# Shaping a minibinder for a bacterial hydrogenase maturation protease

The starting design is a helical, 84-residue minibinder set against a bacterial hydrogenase maturation protease.

Target: MNNTIDISDKKDQVLKIIAIGNDLYGDDGVGLAVLETLASIPNIENVELVNGATDALGLIDHFIDVEHVIIIDAAQMGEQPGTVKVFDREDIKMTIKVDNLSVHGISLAETFEIAEAIDSLPGKITIIGIEPKNIGISQNLSDLVAQSIPEVVTNIINLIHK

Starting binder: YELTDGEIIIAYRVHRLAAEKGLEDPEVRRIVRQERFIDILRSIGRYLGIDLKEAFDALYELAIETSDEELRAIVREARRRAAQ

Predicted starting complex, target first:
């Protein structure tokens, strides 16, 4: 009957992969492209793919009763375009200025502060940041950012199988 | 607008924070002013047949004495009623 009440029954095995970004703004759409690639891979069990949130509480909704959240975000990290970096929550908490370099305007540090204040953090948080090249209005990823997608997918698959 | 179980739990836990820190606390005020929080309250009010202020007050009273297990039972019952 109530499929969302069963969240507690899936807690130990539920992993959510959340892509943040807007595919109308060039490389800000890289997370969605990663989700499309992941959706084409057969037999990935106990993983939920989530297309985006536009605000902190919307993102926190996806944390409720979830053991592991992986967030994919285009982030200006001072690296070459297409660079992929993996962070945990502690990394983001300590580097709040870097978090403000996210191209779509959701502050992950603020989101995690709110989630902590209302006892709604997931058990584990992984953030995968991808350095953009072009975030202007475009429906296409730059070549360097598109070429990073296999590396991002490999990282995610390794996290799923741990 | 479809209300999720997570959004109901968020609304309850925000009200628990408000009960603990007071409605004038800067963190509480930052959260309750967000458009999504207001949308969640409106949706809860719609399911219960009450207005926004009544929904806020009802959740505030629940936050004082309700455990997470009791909250999940209330959510199940609210969804059962809405499905009729």
């Amino acid at each position: 009957m109530n499929n969302t009440i069963d969240i507690s029954d899936k807690k130990d095995q539920v992993l959510k992969i959340i892509a943040i970004g807007n595919d109308l703004y060039g490389d800000d759409g890289v997370g969605l492209a990663v989700l499309e690639t992941l959706a084409s891979i057969p037999n990935i069990e106990n993983v939920e793919l989530v297309n985006g949130a536009t605000d902190a509480l919307g993102l926190i909704d996806h944390f409720i009763d979830v053991e592991h959240v992986i967030i994919i975000d285009a982030a200006q990290m001072g690296e070459q375009p297409g660079t992929v970096k993996v962070f945990d929550r502690e990394d983001i908490k300590m580097t709040i200025k870097v978090d403000n370099l996210s191209v779509h305007g959701i502050s992950l540090a603020e989101t995690f502060e709110i989630a902590e204040a209302i006892d709604s953090l997931p058990g584990k948080i992984t953030i995968i940041g991808i350095e953009p090249k072009n975030i202007g209005i475009s429906q296409n990823l730059s070549d360097l950012v598109a070429q990073s997608i296999p590396e991002v997918v490999t990282n995610i698959i390794n996290l799923i199988h741990k | 607008y479809e209300l999720t179980d997570g959004e109901i739990i968020i609304a309850y836990r925000v009200h628990r924070l408000a009960a603990e820190k007071g409605l004038e606390d800067p963190e509480v005020r930052r959260i309750v002013r967000q458009e999504r929080f207001i949308d969640i309250l409106r949706s809860i009010g719609r399911y219960l047949g009450i207005d926004l202020k009544e929904a806020f007050d009802a959740l505030y009273e629940l936050a004082i004495e309700t455990s997470d297990e009791e909250l999940r039972a209330i959510v199940r019952e609210a969804r059962r009623r809405a499905a009729q």

The binder's first two helices lie against hydrophobic target residues, including Leu57, Ile60, Ile64, Ile114 and Ile118, while binder arginines reach the target's Asp55, Asp65 and Glu110. All structures here are predicted, and each substitution's effect is judged from those predictions, not from experiment. Every round modifies the running best, and substitutions always name binder residues.

## The acidic rim and the binder's N-terminus

Round 1 makes Arg30→Asn in helix 2, where the arginine forms a salt bridge with target Glu110. How does a short amide fare?

Result: It ranks far lower, and the model cannot place the binder reliably. Asparagine probably lacks the reach and charge to engage Glu110.

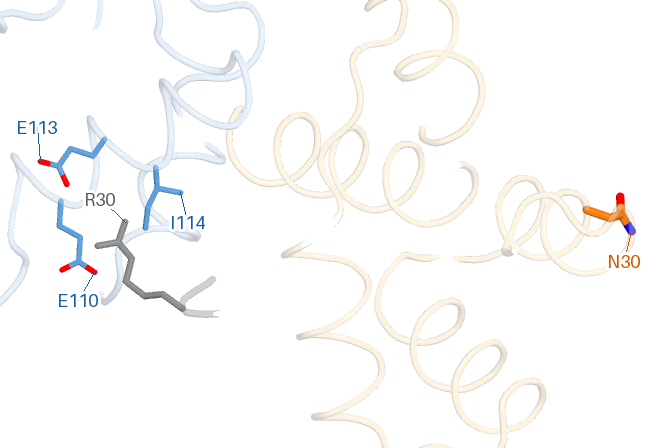
Arg30→Asn overlaid on the earlier pose beside target Glu110, Glu113 and Ile114, with the old side chain gray, the new orange and target residues blue. Each close-up shows one of several predicted models, with close polar atoms joined by dashes; the text goes by what most predictions agree on, which may be fewer bonds.

Round 2 makes Tyr1→Phe at the N-terminus, which has no stable target contact. What does removing the hydroxyl do?

Result: Predicted affinity is higher, and Phe1 joins the running best. It makes no stable contact either, so the interface offers no explanation.

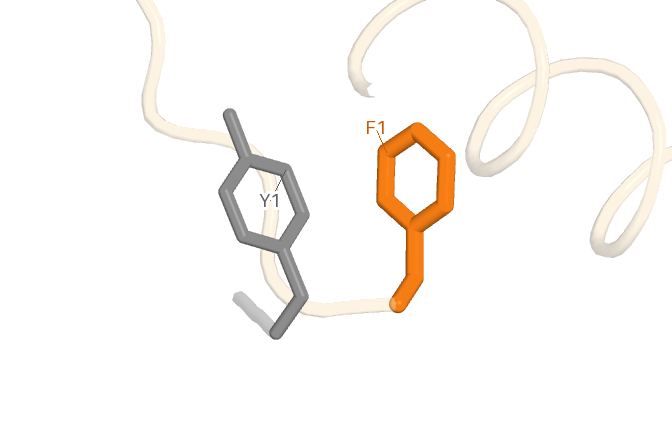
Tyr1→Phe, with the old binder overlaid on the new pose and no target residue nearby.

Round 3 pairs Arg36→Leu in helix 3 with Arg76→Asp in helix 5. Arg36 forms a salt bridge with target Asp55 and rests on Leu57 and Gly58, while Arg76 grazes the target's N-terminal stretch. What follows?

Result: The variant is far less likely to bind, by the model, and has no dependable pose. Losing the Asp55 pairing is a plausible cause, though Asp76 may contribute.

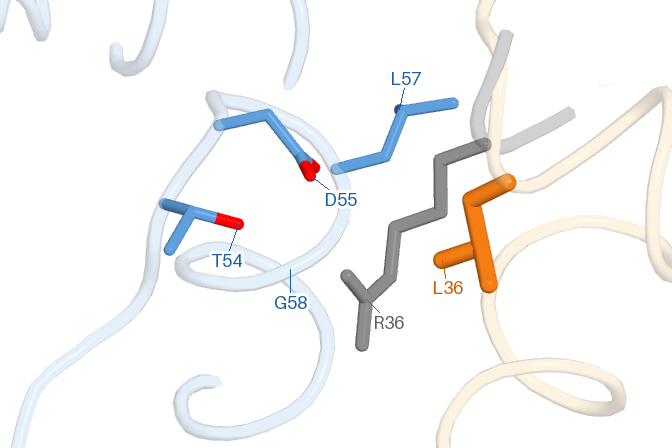
Arg36→Leu overlaid on the earlier pose near target Asp55, Leu57 and Gly58.

## The hydrophobic face and its borders

Round 4 combines Glu7→Phe in helix 1 with Glu27→Leu in helix 2. Glu7 sits near target Asp61, and Glu27 brushes target Glu113 and Ala117. How do hydrophobic replacements compare?

Result: The modelled interaction gets stronger, and both are kept. Phe7 lies against target Gly58 and Asp61, with a backbone hydrogen bond to the latter, while Leu27 lightly touches Glu113, Ile114 and Ala117. Binder Phe37 now meets target Leu57, and Arg36 leaves Gly58. Less repulsion and better packing may both help.

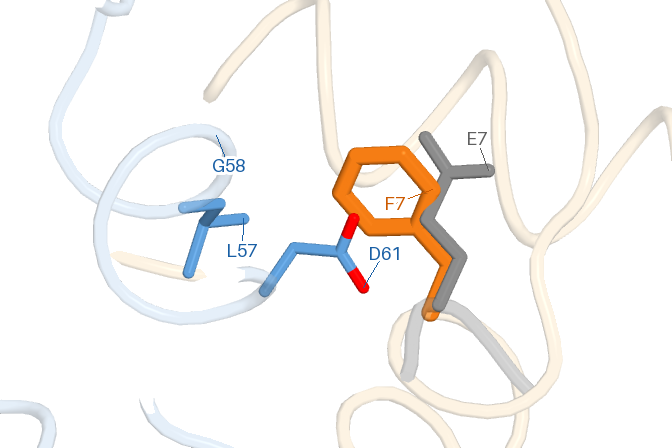
Glu7→Phe beside target Leu57, Gly58 and Asp61.

Round 5 makes Val14→Ala and Arg36→Glu. Val14, in helix 1, rests on target Ile118, and Arg36 pairs with Asp55. Which way does the ranking go?

Result: It ranks lower. Ala14 hardly reaches Ile118, and Glu36 faces the like-charged Asp55, although it hydrogen-bonds to the backbone of target Leu57 and Gly58. Thinner packing or repulsion could be responsible.

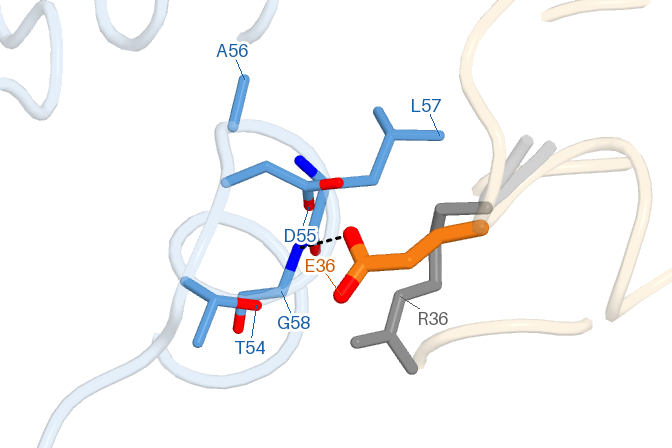
Arg36→Glu beside target Asp55, Leu57 and Gly58.

Round 6 tries Leu17→Val with Leu27→Arg. Leu17, in helix 1, covers target Ala117 and Ile118, and Leu27 skims the same target helix. What happens?

Result: Predicted affinity is much lower. Val17 keeps Ile118 but loses Ala117, and Arg27 only brushes Ala117, without pairing with target Glu113. Reduced hydrophobic coverage is a likely cause, from either substitution or both.

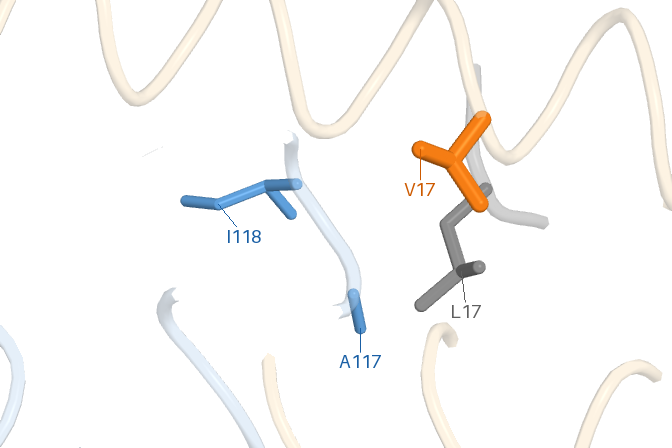
Leu17→Val beside target Ala117 and Ile118.

Round 7 makes Arg36→Asn and Arg72→Asn. Arg36 pairs with target Asp55, and Arg72, in helix 5, with target Asp65. How do neutral polar side chains do?

Result: The modelled interaction gets much weaker, and the binder shifts. Asn36 hydrogen-bonds to Asp55 and still touches Leu57, but Asn72 has no lasting contact. The charge pairs may together help position the binder.

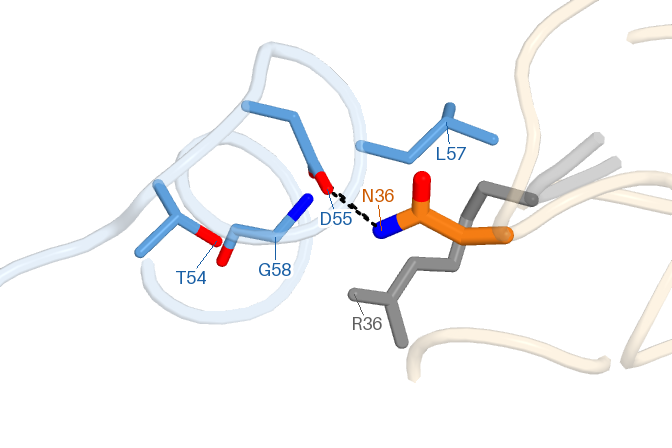
Arg36→Asn near target Thr54, Asp55 and Leu57.

Round 8 brings Leu27→Val and Arg30→Lys. Leu27 skims target Glu113, Ile114 and Ala117, while Arg30 now bridges Glu110 and Glu113. What do these conservative substitutions do?

Result: The pair is predicted to be harmful. Val27 no longer reaches Ile114, and Lys30 touches Glu110 but keeps a salt bridge only with Glu113. Arginine's broad guanidinium group may span the glutamates better, though valine could share the blame.

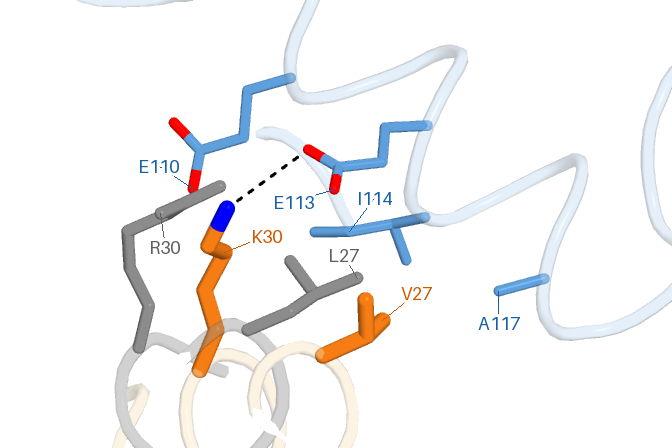
Arg30→Lys and Leu27→Val beside target Glu110, Glu113, Ile114 and Ala117.

Round 9 makes Leu27→Tyr alone, at that same light contact. How does an aromatic ring suit it?

Result: It ranks far lower. Tyr27 grazes only target Glu113, and binder Leu17 loses target Ala117. The ring may be too bulky to let its neighbours settle.

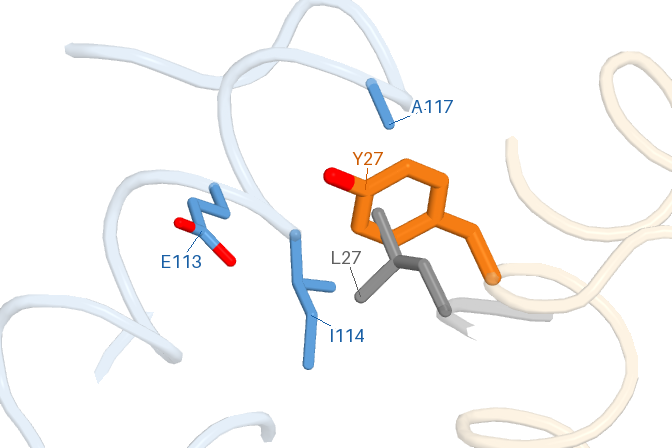
Leu27→Tyr beside target Glu113, Ile114 and Ala117.

Round 10 combines Ile31→Glu with Arg36→Tyr. Ile31, in helix 2, sits on target Ile114, and Arg36 engages Asp55 and Leu57. What does the model make of this?

Result: Predicted affinity falls steeply, with no trustworthy pose. A carboxylate probably suits the hydrophobic patch poorly, and tyrosine cannot form a salt bridge, but the effects cannot be separated.

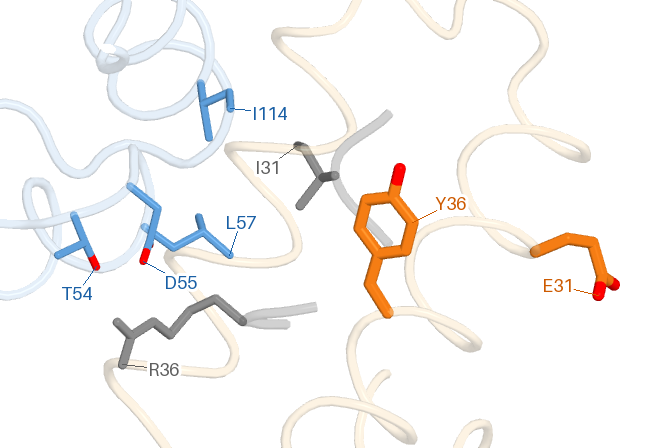
Arg36→Tyr and Ile31→Glu overlaid on the earlier pose near target Asp55, Leu57 and Ile114.

Round 11 makes Arg30→Tyr and Phe37→Ser. Arg30 bridges target Glu110 and Glu113, and Phe37, in helix 3, leans on target Leu57. How does this pair compare?

Result: By the model, binding is far less likely, and the placement is uncertain. Losing Arg30's charge fits round 1, although serine also offers Leu57 little to pack against.

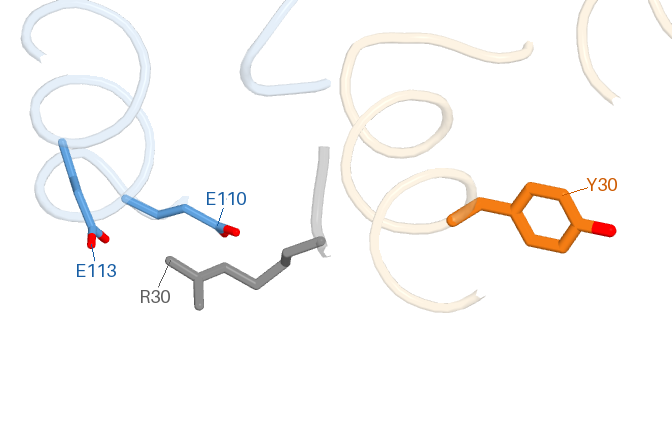
Arg30→Tyr overlaid on the earlier pose beside target Glu110 and Glu113.

Round 12 makes Leu17→Gly, over target Ala117 and Ile118. What happens without a side chain here?

Result: The substitution is predicted to be very harmful, leaving no reliable pose. Glycine removes hydrophobic packing and may also loosen the helix.

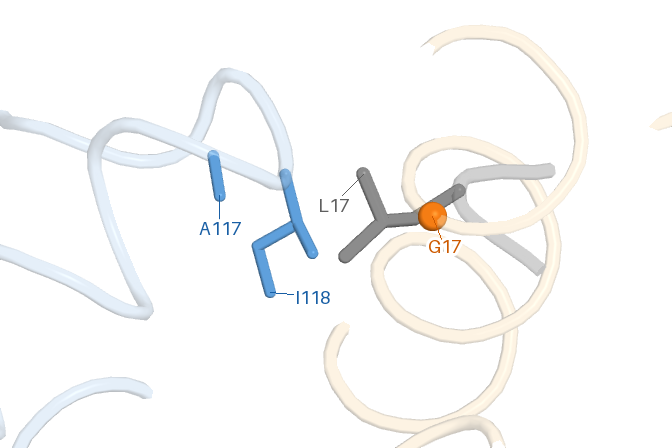
Leu17→Gly overlaid on the earlier pose beside target Ala117 and Ile118.

## Around and behind the binding face

Round 13 pairs Glu20→Arg in helix 1 with Leu41→Ile in helix 3. Neither old residue contacts the target consistently. What is the effect?

Result: The modelled interaction gets stronger, and both substitutions carry forward. Arg20 just reaches target Ala117, while Ile41 makes no stable contact. Positive charge may suit this acidic surface, but the contacts explain little.

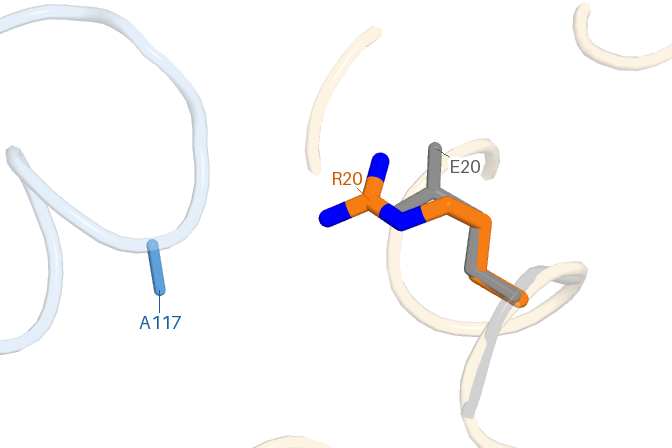
Glu20→Arg near target Ala117.

Round 14 makes Tyr47→Leu in helix 3 and Asp68→Glu in helix 5, both without lasting target contacts. Where does this variant rank?

Result: It ranks higher and becomes the running best. Neither new residue engages the target, and binder Ile10 loses a contact with target Ile118, so the contacts leave the gain unexplained.

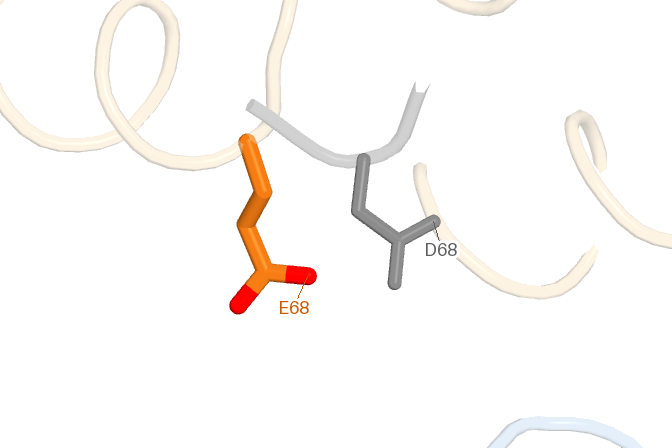
Asp68→Glu, with no target residue nearby.

Round 15 tries Lys21→Glu in helix 1 and Ser67→Thr in a loop, where neither old residue holds the target. What do they do?

Result: Predicted affinity is about the same, and the running best stands. Both stay without stable contacts, which may be why they are tolerated.

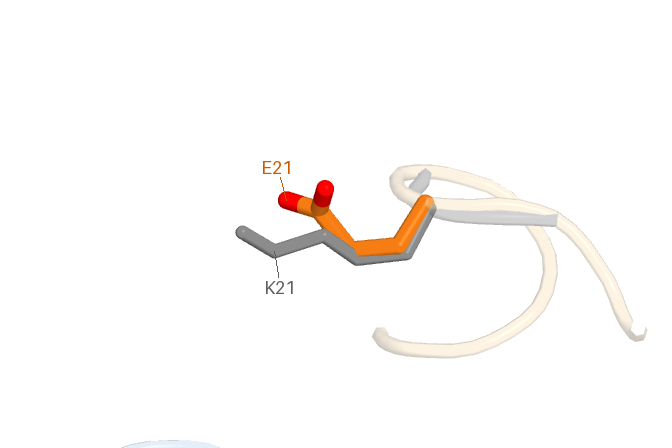
Lys21→Glu, with no target residue nearby.

Round 16 makes Ala78→Val in helix 5, also without a stable target contact. What does the added bulk do?

Result: It is predicted to be harmless but brings no gain, and is not kept. Val78 likewise stays off the interface.

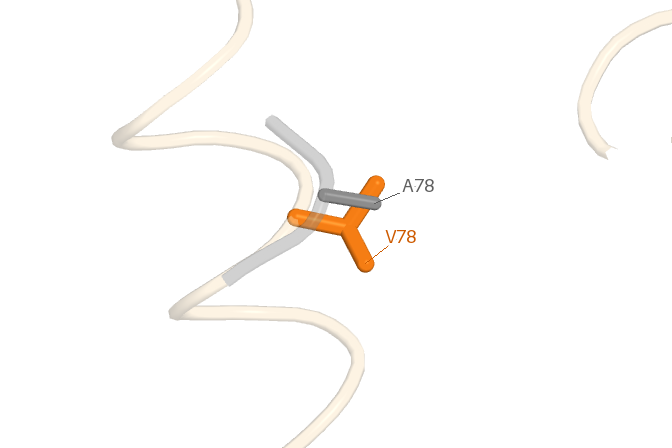
Ala78→Val, with no target residue nearby.

## What this target wants

The best design comes from round 14 and ranks far above the start, with a confidently predicted interface. It carries Tyr1→Phe, Glu7→Phe, Glu20→Arg, Glu27→Leu, Leu41→Ile, Tyr47→Leu and Asp68→Glu.

Final binder: FELTDGFIIIAYRVHRLAARKGLEDPLVRRIVRQERFIDIIRSIGRLLGIDLKEAFDALYELAIETSEEELRAIVREARRRAAQ

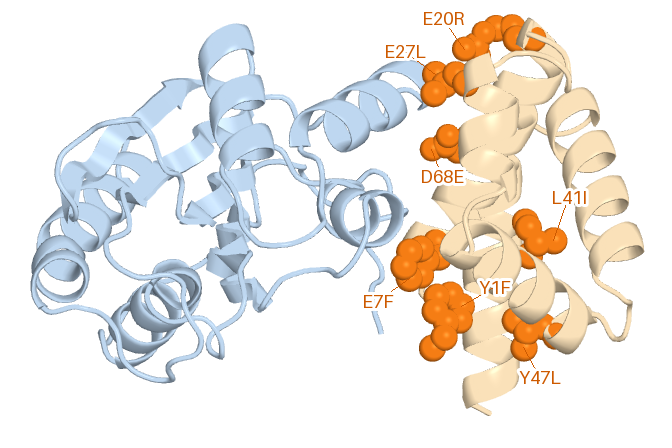
The final complex, with the target pale blue, the binder pale orange and substituted side chains as orange spheres.

The predictions favor a hydrophobic centre: binder Leu17 and Val14 over target Ile118, Ile31 on Ile114, Phe37 on Leu57, and Phe7 against Gly58 and Asp61, with leucine at the border position 27. Binder Ile9 and Ile10 cover target Ile64, while Thr4 and Arg13 hydrogen-bond to target Asp61 and Ser120 respectively, though these residues were never varied.

Around that centre, the predictions favor long, positive side chains: binder Arg30 for target Glu110 and Glu113, Arg36 for Asp55, and Arg72 for Asp65. The evidence is clearest for Arg30 and Leu17, each tested alone, and for avoiding tyrosine at 27. Paired substitutions more tentatively argue against replacing the other arginines, shrinking the remaining hydrophobic contacts, or putting acidic residues on the hydrophobic patch or beside the target's carboxylates.